# Recognition of a Bacillales acylphosphatase by a nanobody

A helix that exposes amides and a carboxylate beside aliphatic and aromatic side chains poses a mixed chemical problem. A binder must cover the nonpolar surface while replacing the hydrogen bonds that the polar groups would otherwise make with water. Here such a helix, with its neighbouring strands, belonged to an acylphosphatase from Bacillales, and the binder was a nanobody. All structures and changes in binding were computed, and none was measured in the laboratory.

Target sequence: MVRYHILVTGKVQGVGFRRFTQKQAVNLKIVGWVRNKLDGTVEIEAEGKPQNMNDFITLLWQGPLRAVVDQVQSQPIRGLKGYRRFVIKRNG

Starting nanobody: QVQLQESGGGLVQAGGSLRLSCAASGRIPSNAVMGWFRQAPGKEREFVAAVNMSDGRTYNADSVKGRFTISRDNAKNTVSLQMNSLKPEDTAVYYCAAFFIDDETGTLKEYWGQGTQVTVSS

The predicted pose of the binder on its target:
């Protein structure tokens, strides 16, 4: 199990990105959260098996149909938070 | 260090087929995801297809479903993209990519090829 903090930049708000992310996370058994940030980015914290995390991040590069993804930036986080599901959080 | 080399691009008439190939050199872990992105002139880069090298799960963009098939060869660390029923809107530079978590650092690594041109004439 690994934990990542992820920032997605581009035309990624108002295009269904958070629901797309939640759907892919559930399919890949990724737990954590996604939110829109005030700077126009999408922020994610994700926990899962390394194999599934690779697939998850690849799908973030895809995004939903209306999205334009410029960059996916990820950083590992030490230790697990122990999330039990993947949720859409309030904007921050 | 990982290097990706694409091949198989070229000019083809609409309705035709091409097969792209991408070979990885260097250390690629068995759980890497390898795939293809494309960028048409004046447009943003878009996802095309990817495969998980360990279990063979595939992902395809909606615009290419039913027409493009990604496949892997783990012995050669190679992925191929069979492109059928090509349309002029498929004209783009196609980039190979690889994504994996580095076992030593825990850092996500991403590698990109130099790209291969695909041109579909009407």
């Amino acid at each position: 199990m690994v934990r990542y903090h992820i920032l997605v930049t581009g035309k990624v708000q108002g295009v269904g990105f958070r629901r797309f992310t939640q759907k892919q996370a559930v399919n890949l058994k990724i737990v954590g959260w996604v939110r829109n940030k005030l700077d126009g980015t999408v922020e994610i914290e994700a926990e899962g098996k390394p194999q599934n995390m690779n697939d998850f991040i690849t799908l973030l590069w895809q995004g939903p149909l209306r999205a334009v993804v410029d960059q996916v930036q990820s950083q590992p986080i030490r230790g697990l938070k122990g999330y039990r599901r993947f949720v859409i959080k309030r904007n921050g | 260090q990982v290097q990706l080399q694409e091949s198989g691009g070229g000019l083809v008439q609409a309705g035709g087929s091409l097969r792209l190939s991408c070979a990885a050199s260097g250390r690629i872990p068995s759980n890497a995801v390898m795939g293809w992105f494309r960028q048409a002139p004046g447009k943003e880069r878009e996802f095309v297809a990817a495969v998980n090298m360990s279990d063979g799960r595939t992902y395809n963009a909606d615009s290419v479903k039913g027409r493009f098939t990604i496949s892997r060869d783990n012995a050669k660390n190679t992925v191929s993209l069979q492109m059928n029923s090509l349309k002029p809107e498929d004209t783009a530079v196609y980039y190979c990519a690889a994504f994996f978590i580095d076992d030593e650092t825990g850092t996500l690594k991403e590698y990109w090829g130099q790209g291969t041109q695909v041109t579909v004439s009407s």

Numbering runs sequentially along each chain and follows no antibody scheme. Target residues are always labelled as such, and all others belong to the nanobody.

In the starting model, CDR1 and CDR2 met the helix around target Q51, N54 and D55. CDR3 reached across to target Y4 on a strand, while framework aromatics lay against target W61 and Q62. Each variant was built on, and compared with, the best design so far, called the template.

## Variant 1

With F100→W/T107→E in CDR3, the modelled interface improved. Either ring at position 100 only grazed target N54, and E107 kept the threonine's slight contact with target Y4 while losing that with target P76. Elsewhere, E44, F47 and Y59 gained packing against target D70, W61 and T58, respectively, and V33 lost its hold on the helix. The benefit may therefore have been indirect, and neither swap could be credited alone. This variant became the template.

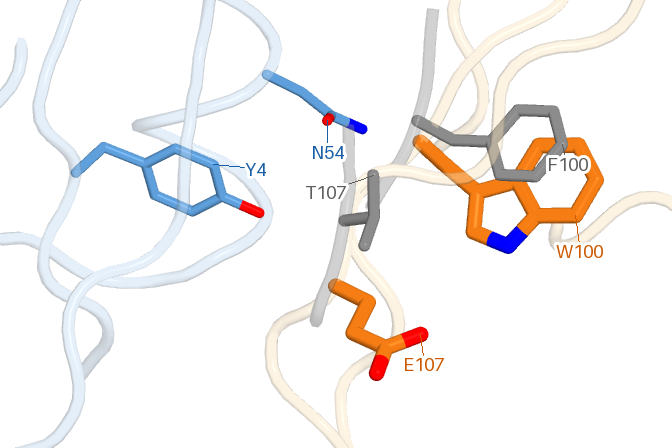
F100→W/T107→E near target Y4 and N54, with old side chains in gray, new ones in orange and target residues in blue. These views use one predicted model apiece and draw its polar contacts as dashes; the text follows the consensus of the predictions, so the two can differ.

## Variant 2

The pair Y59→Q/D103→Y, in CDR2 and CDR3, made the modelled interface deteriorate sharply. Y59 had hydrogen-bonded to target D55 and packed against target T58 and L59, whereas D103 had merely brushed target P50 and Q51. The variant could not be placed reliably on the target. Loss of the well-engaged tyrosine seemed the likelier cause, although the swaps were not separated here.

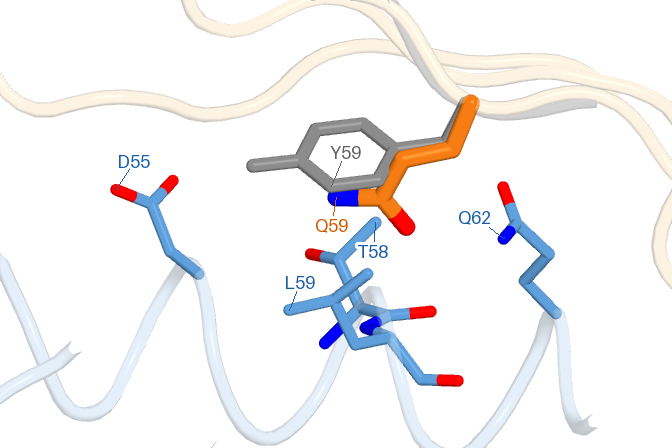
Y59→Q overlaid on the template's pose, with target D55, T58, L59 and Q62.

## Variant 3

After Y59→L/E107→D, the modelled interface deteriorated greatly. No dependable binding geometry emerged. Leucine offered nonpolar surface but had neither a flat ring nor a hydroxyl for target D55. Shortening the CDR3 acid, which had hardly touched target Y4, looked the smaller disturbance.

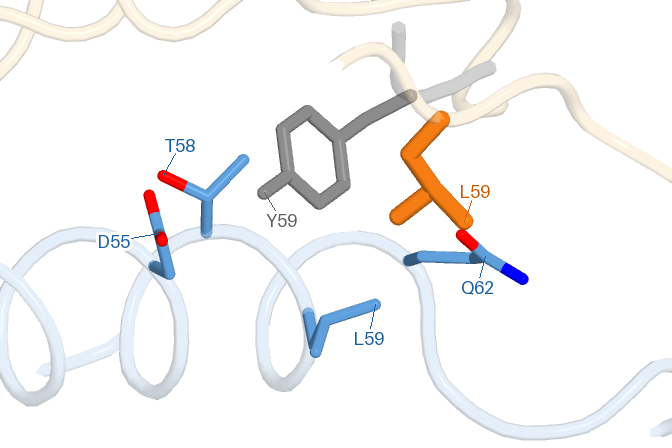
Y59→L with target D55, T58, L59 and Q62.

## Variant 4

Y59→Q was next made alone, and the modelled interface deteriorated severely. The pose was again uncertain, so this swap sufficed to account for variant 2. Glutamine can donate a hydrogen bond, but its flexible, polar side chain was probably a poor substitute for a rigid ring lying over target T58 and L59.

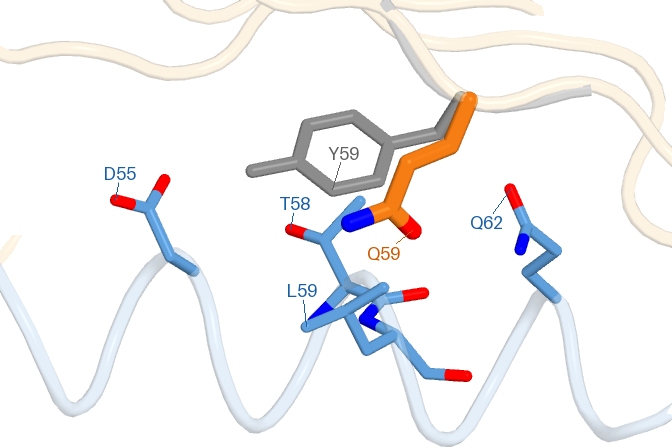
Y59→Q superimposed on the template's pose, beside target D55, T58, L59 and Q62.

## Variant 5

The CDR3 swap I101→L brought a large deterioration of the modelled interface. Isoleucine had sat among target V2, Y4, P50 and M53, where strand and helix meet, and its isomer yielded no credible pose. Since the two are similarly hydrophobic, shape was the probable difference. Isoleucine branches at the β-carbon and leucine one atom further out, which alters both packing and backbone preference.

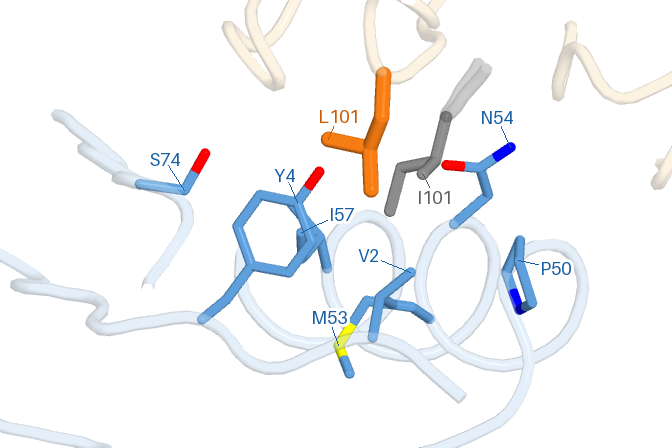
I101→L among target V2, Y4, P50, M53, N54, I57 and S74.

## Variant 6

R57→L in CDR2 improved the modelled interface. The arginine had formed a salt bridge with target D55 in the starting design, but in the template it only skimmed target L28. Leucine made no persistent contact, while V33 regained target N54 and F99 added packing against target I57. Removing a long, underused cation may have let the neighbouring loops settle. The swap was carried forward.

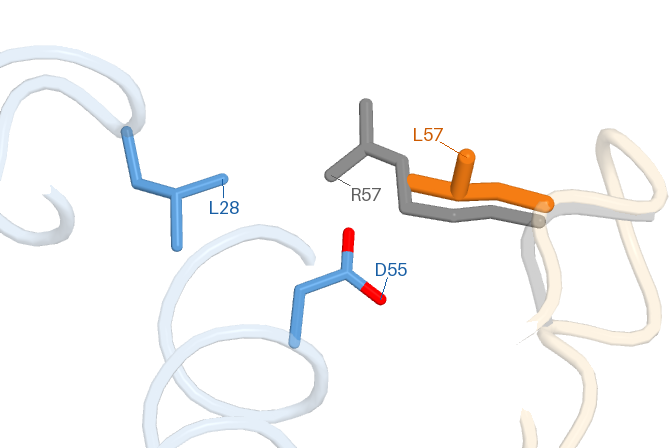
R57→L with target L28 and D55.

## Variant 7

Under N52→R/F99→W, in CDR2 and CDR3, the modelled interface was essentially unchanged. R52 replaced the asparagine's hydrogen bond to target D55 with a salt bridge and packing, while Y59 lost its own bond to that carboxylate. W99 gave up the phenylalanine's packing on target N54 and I57, stayed against target T58, and hydrogen-bonded to T58 and, through backbone, to N54. Gains and losses apparently cancelled, and the template was kept.

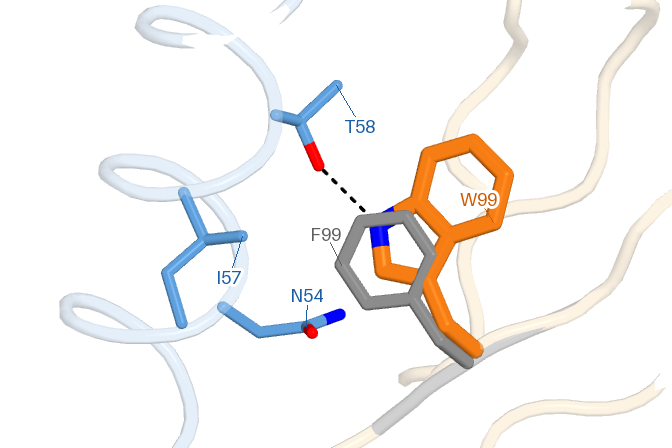
F99→W beside target N54, I57 and T58.

## Variant 8

The modelled interface deteriorated markedly with the CDR2 pair N52→Y/Y59→S. Both original side chains had hydrogen-bonded to target D55, and without them no trustworthy pose was found. Serine retained a hydroxyl but presumably lacked the reach and packing surface of Y59, and a ring at position 52 did not compensate.

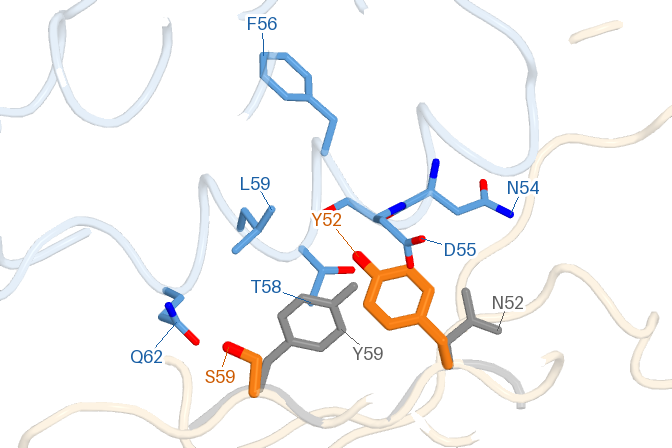
N52→Y/Y59→S laid onto the template's pose, with target N54, D55, F56, T58, L59 and Q62.

## Variant 9

I101→L was repeated on the current template, and the modelled interface deteriorated steeply. The isoleucine had packed against target V2, Y4, P50 and M53 and made a backbone hydrogen bond to target N54. Leucine once more left the pose unresolved, strengthening the inference that this niche was selective for shape.

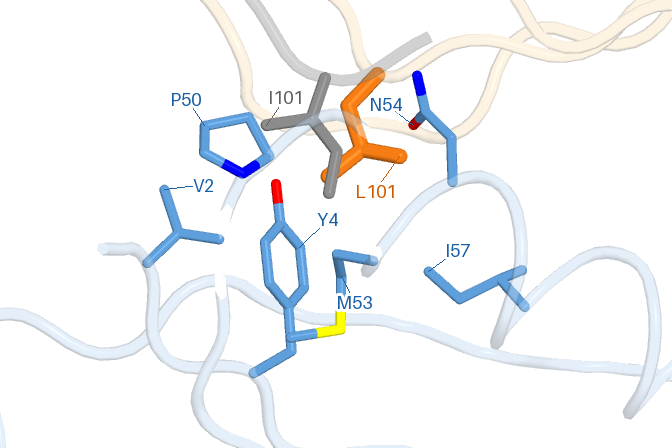
I101→L surrounded by target V2, Y4, P50, M53, N54 and I57.

## Variant 10

Combining Y59→L with F99→Y caused the modelled interface to deteriorate greatly. L59 still packed against target T58 and L59 but had no contact with target D55. Y99 hydrogen-bonded to target T58 and stayed against it, yet no longer covered target N54 and I57, and L108 lost its packing on target Y4. Leucine thus appeared to do only part of the tyrosine's job, although either swap could have contributed.

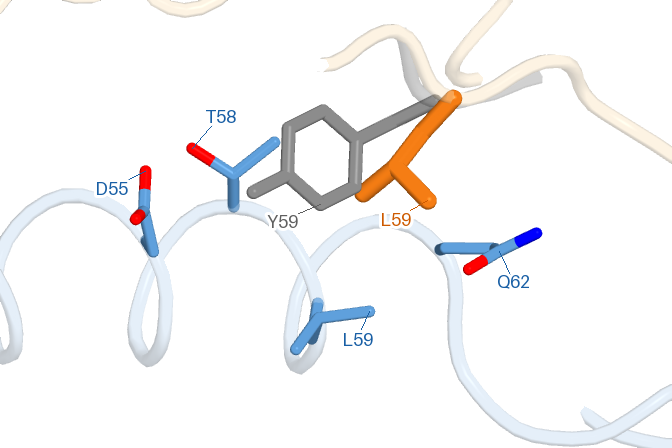
Y59→L against target D55, T58, L59 and Q62.

## Variant 11

A large deterioration of the modelled interface followed N31→Q/I101→T, in CDR1 and CDR3. Q31 preserved the backbone hydrogen bond to target N54 but no longer packed on target Q51. T101, β-branched like isoleucine, kept most of its neighbours and added hydrogen bonds to target Y4 and N54, but lost target M53. The new polar bonds seemingly did not repay the packing lost at the two positions.

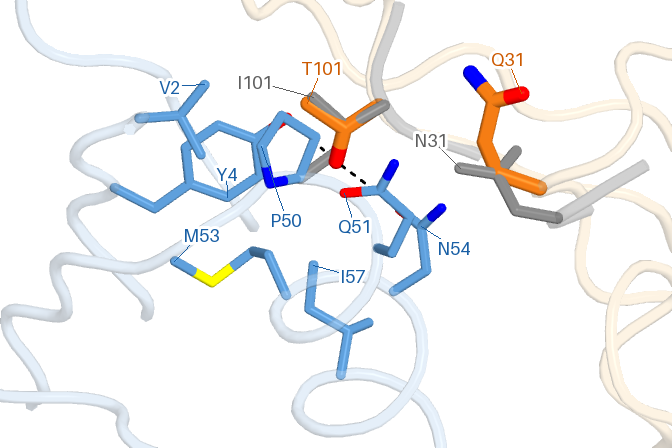
N31→Q/I101→T with target V2, Y4, P50, Q51, M53, N54 and I57.

## Variant 12

G106→S in CDR3 left the modelled interface about the same. The backbone hydrogen bond to target Y4 survived, and the serine hydroxyl found no target partner. The template retained glycine.

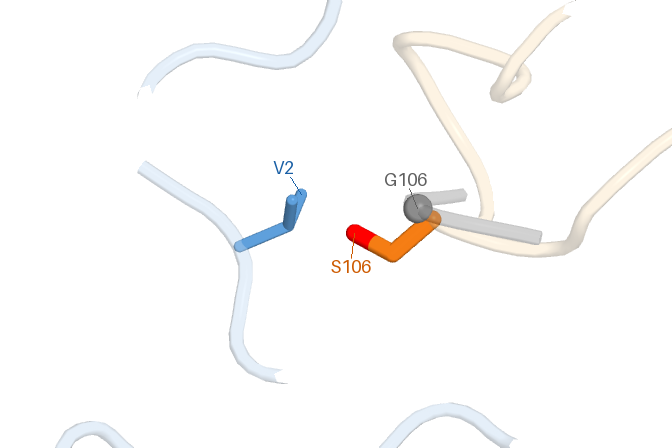
G106→S near target V2.

## Variant 13

With G106→A, the modelled interface held steady. The methyl group added packing against target V2, and the bond to target Y4 persisted. Together with serine, this suggested a position that worked through its main chain and tolerated small side chains. Alanine was not carried forward.

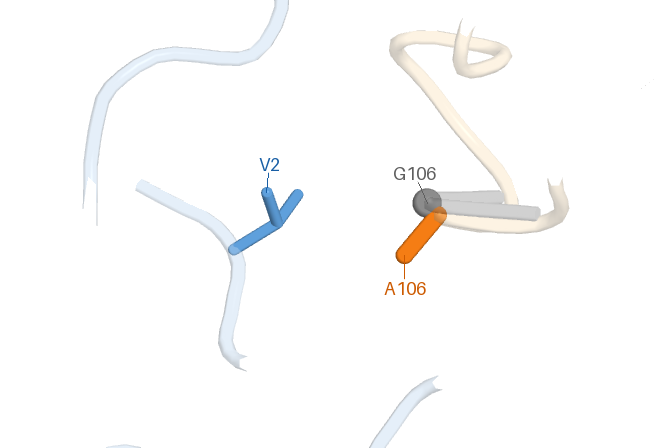
G106→A beside target V2.

## Variant 14

N31→S/D103→E, in CDR1 and CDR3, improved the modelled interface. Serine preserved the asparagine's packing on target Q51 and its backbone hydrogen bond to target N54. Glutamate, one methylene longer than aspartate, turned a glancing contact with target P50 into packing. The nanobody's D55 also ceased to lie close to target D55, plausibly easing repulsion between the carboxylates. The contributions could not be separated, and both swaps entered the template.

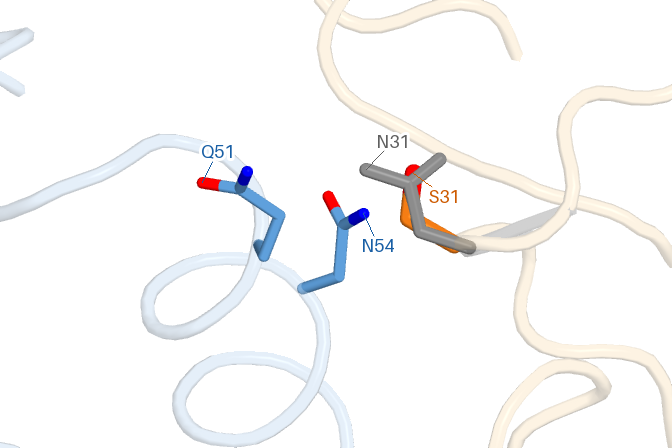
N31→S with target Q51 and N54.

## Variant 15

On reverting two positions with S31→N/W100→F, the modelled interface deteriorated heavily. The direct contacts of both residues were unchanged and did not explain the result. Elsewhere, F99 lost its packing on target N54, the nanobody's D55 again approached target D55, and E44 showed a like-charge approach to target D70. One or both of S31 and W100 may have helped to position the nanobody.

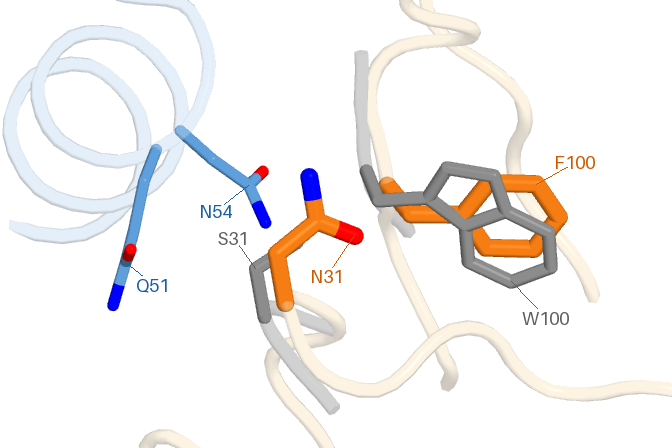
S31→N/W100→F near target Q51 and N54.

## Variant 16

S31→T made no appreciable difference to the modelled interface. Threonine reproduced the packing on target Q51 and the backbone bond to target N54, so there appeared to be room for its extra methyl group but no reward. Serine was retained.

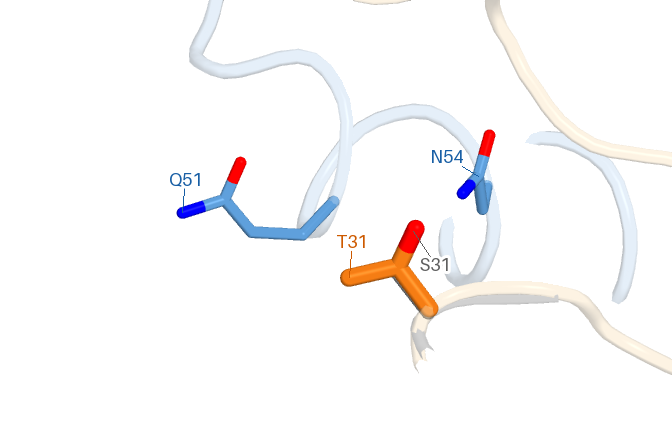
S31→T beside target Q51 and N54.

## Variant 17

V33→A in CDR1 led to a pronounced deterioration of the modelled interface. Valine had packed against target N54 and T58, which alanine scarcely reached. F99 gained a backbone hydrogen bond to target N54 but lost its packing there and on target I57, and Y59 no longer packed on target D55. The valine's methyl groups probably filled space against the helix and supported the flanking aromatics.

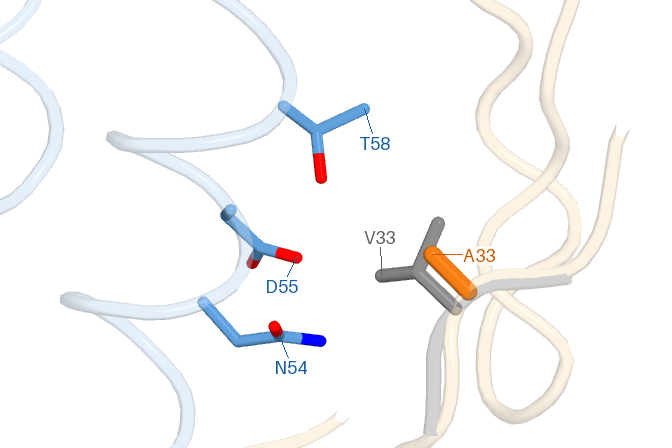
V33→A facing target N54, D55 and T58.

## Variant 18

The CDR2 swaps A50→L/Y59→L made the modelled interface deteriorate drastically. A50 had been in marginal contact with target T58, beside the patch covered by Y59, and the variant had no well-defined pose. Leucine at position 50 might have crowded the helix, but the loss of Y59 was explanation enough.

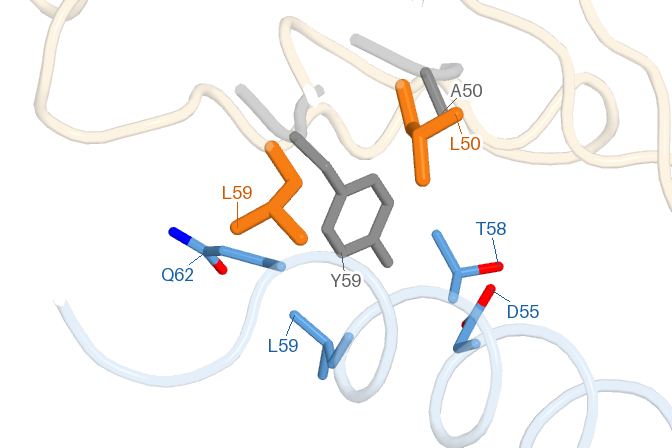
A50→L/Y59→L with target D55, T58, L59 and Q62.

## The resulting design

Variant 14 was the best design overall, carrying N31→S/R57→L/F100→W/D103→E/T107→E. Its interface was predicted with confidence and was greatly improved over that of the starting model.

Final nanobody: QVQLQESGGGLVQAGGSLRLSCAASGRIPSSAVMGWFRQAPGKEREFVAAVNMSDGLTYNADSVKGRFTISRDNAKNTVSLQMNSLKPEDTAVYYCAAFWIDEETGELKEYWGQGTQVTVSS

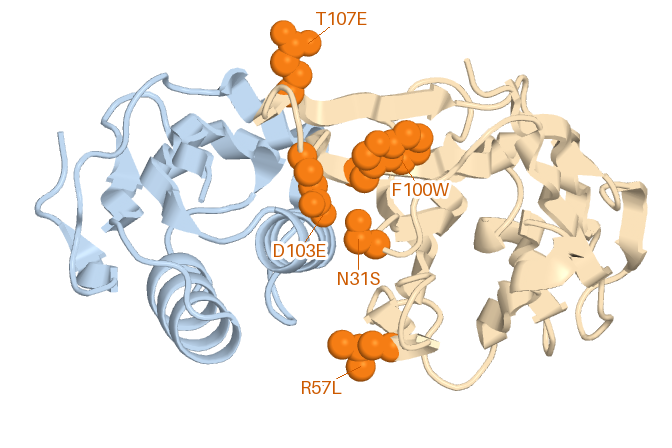
The final complex, with the target in pale blue, the nanobody in pale orange and side chains that differ from the start as orange spheres.

## What the site asked of a binder

The predictions favored close packing along the helix, with polar partners for its exposed carboxylate. Tyrosine at position 59 supplied both, covering target T58 and L59 while joining N52 in hydrogen bonding to target D55. Position 101 called for isoleucine, nonpolar and β-branched, among target V2, Y4, P50 and M53. V33 and F99 covered the stretch from target N54 to T58, and the framework residues F37 and F47, never varied, lay against target W61.

At the edges, the models preferred a small hydroxyl-bearing residue at position 31 and accepted glycine, alanine or serine at 106, where the backbone bonded to target Y4. Leucine was favored over arginine at 57, while W100, E103 and E107 were supported only as members of paired swaps.

The predictions argued against replacing Y59 with glutamine, leucine or serine, putting leucine at 101, or shrinking V33. More tentatively, they discouraged bringing acids close to target D55 and D70, or trading nonpolar packing for extra hydrogen bonds.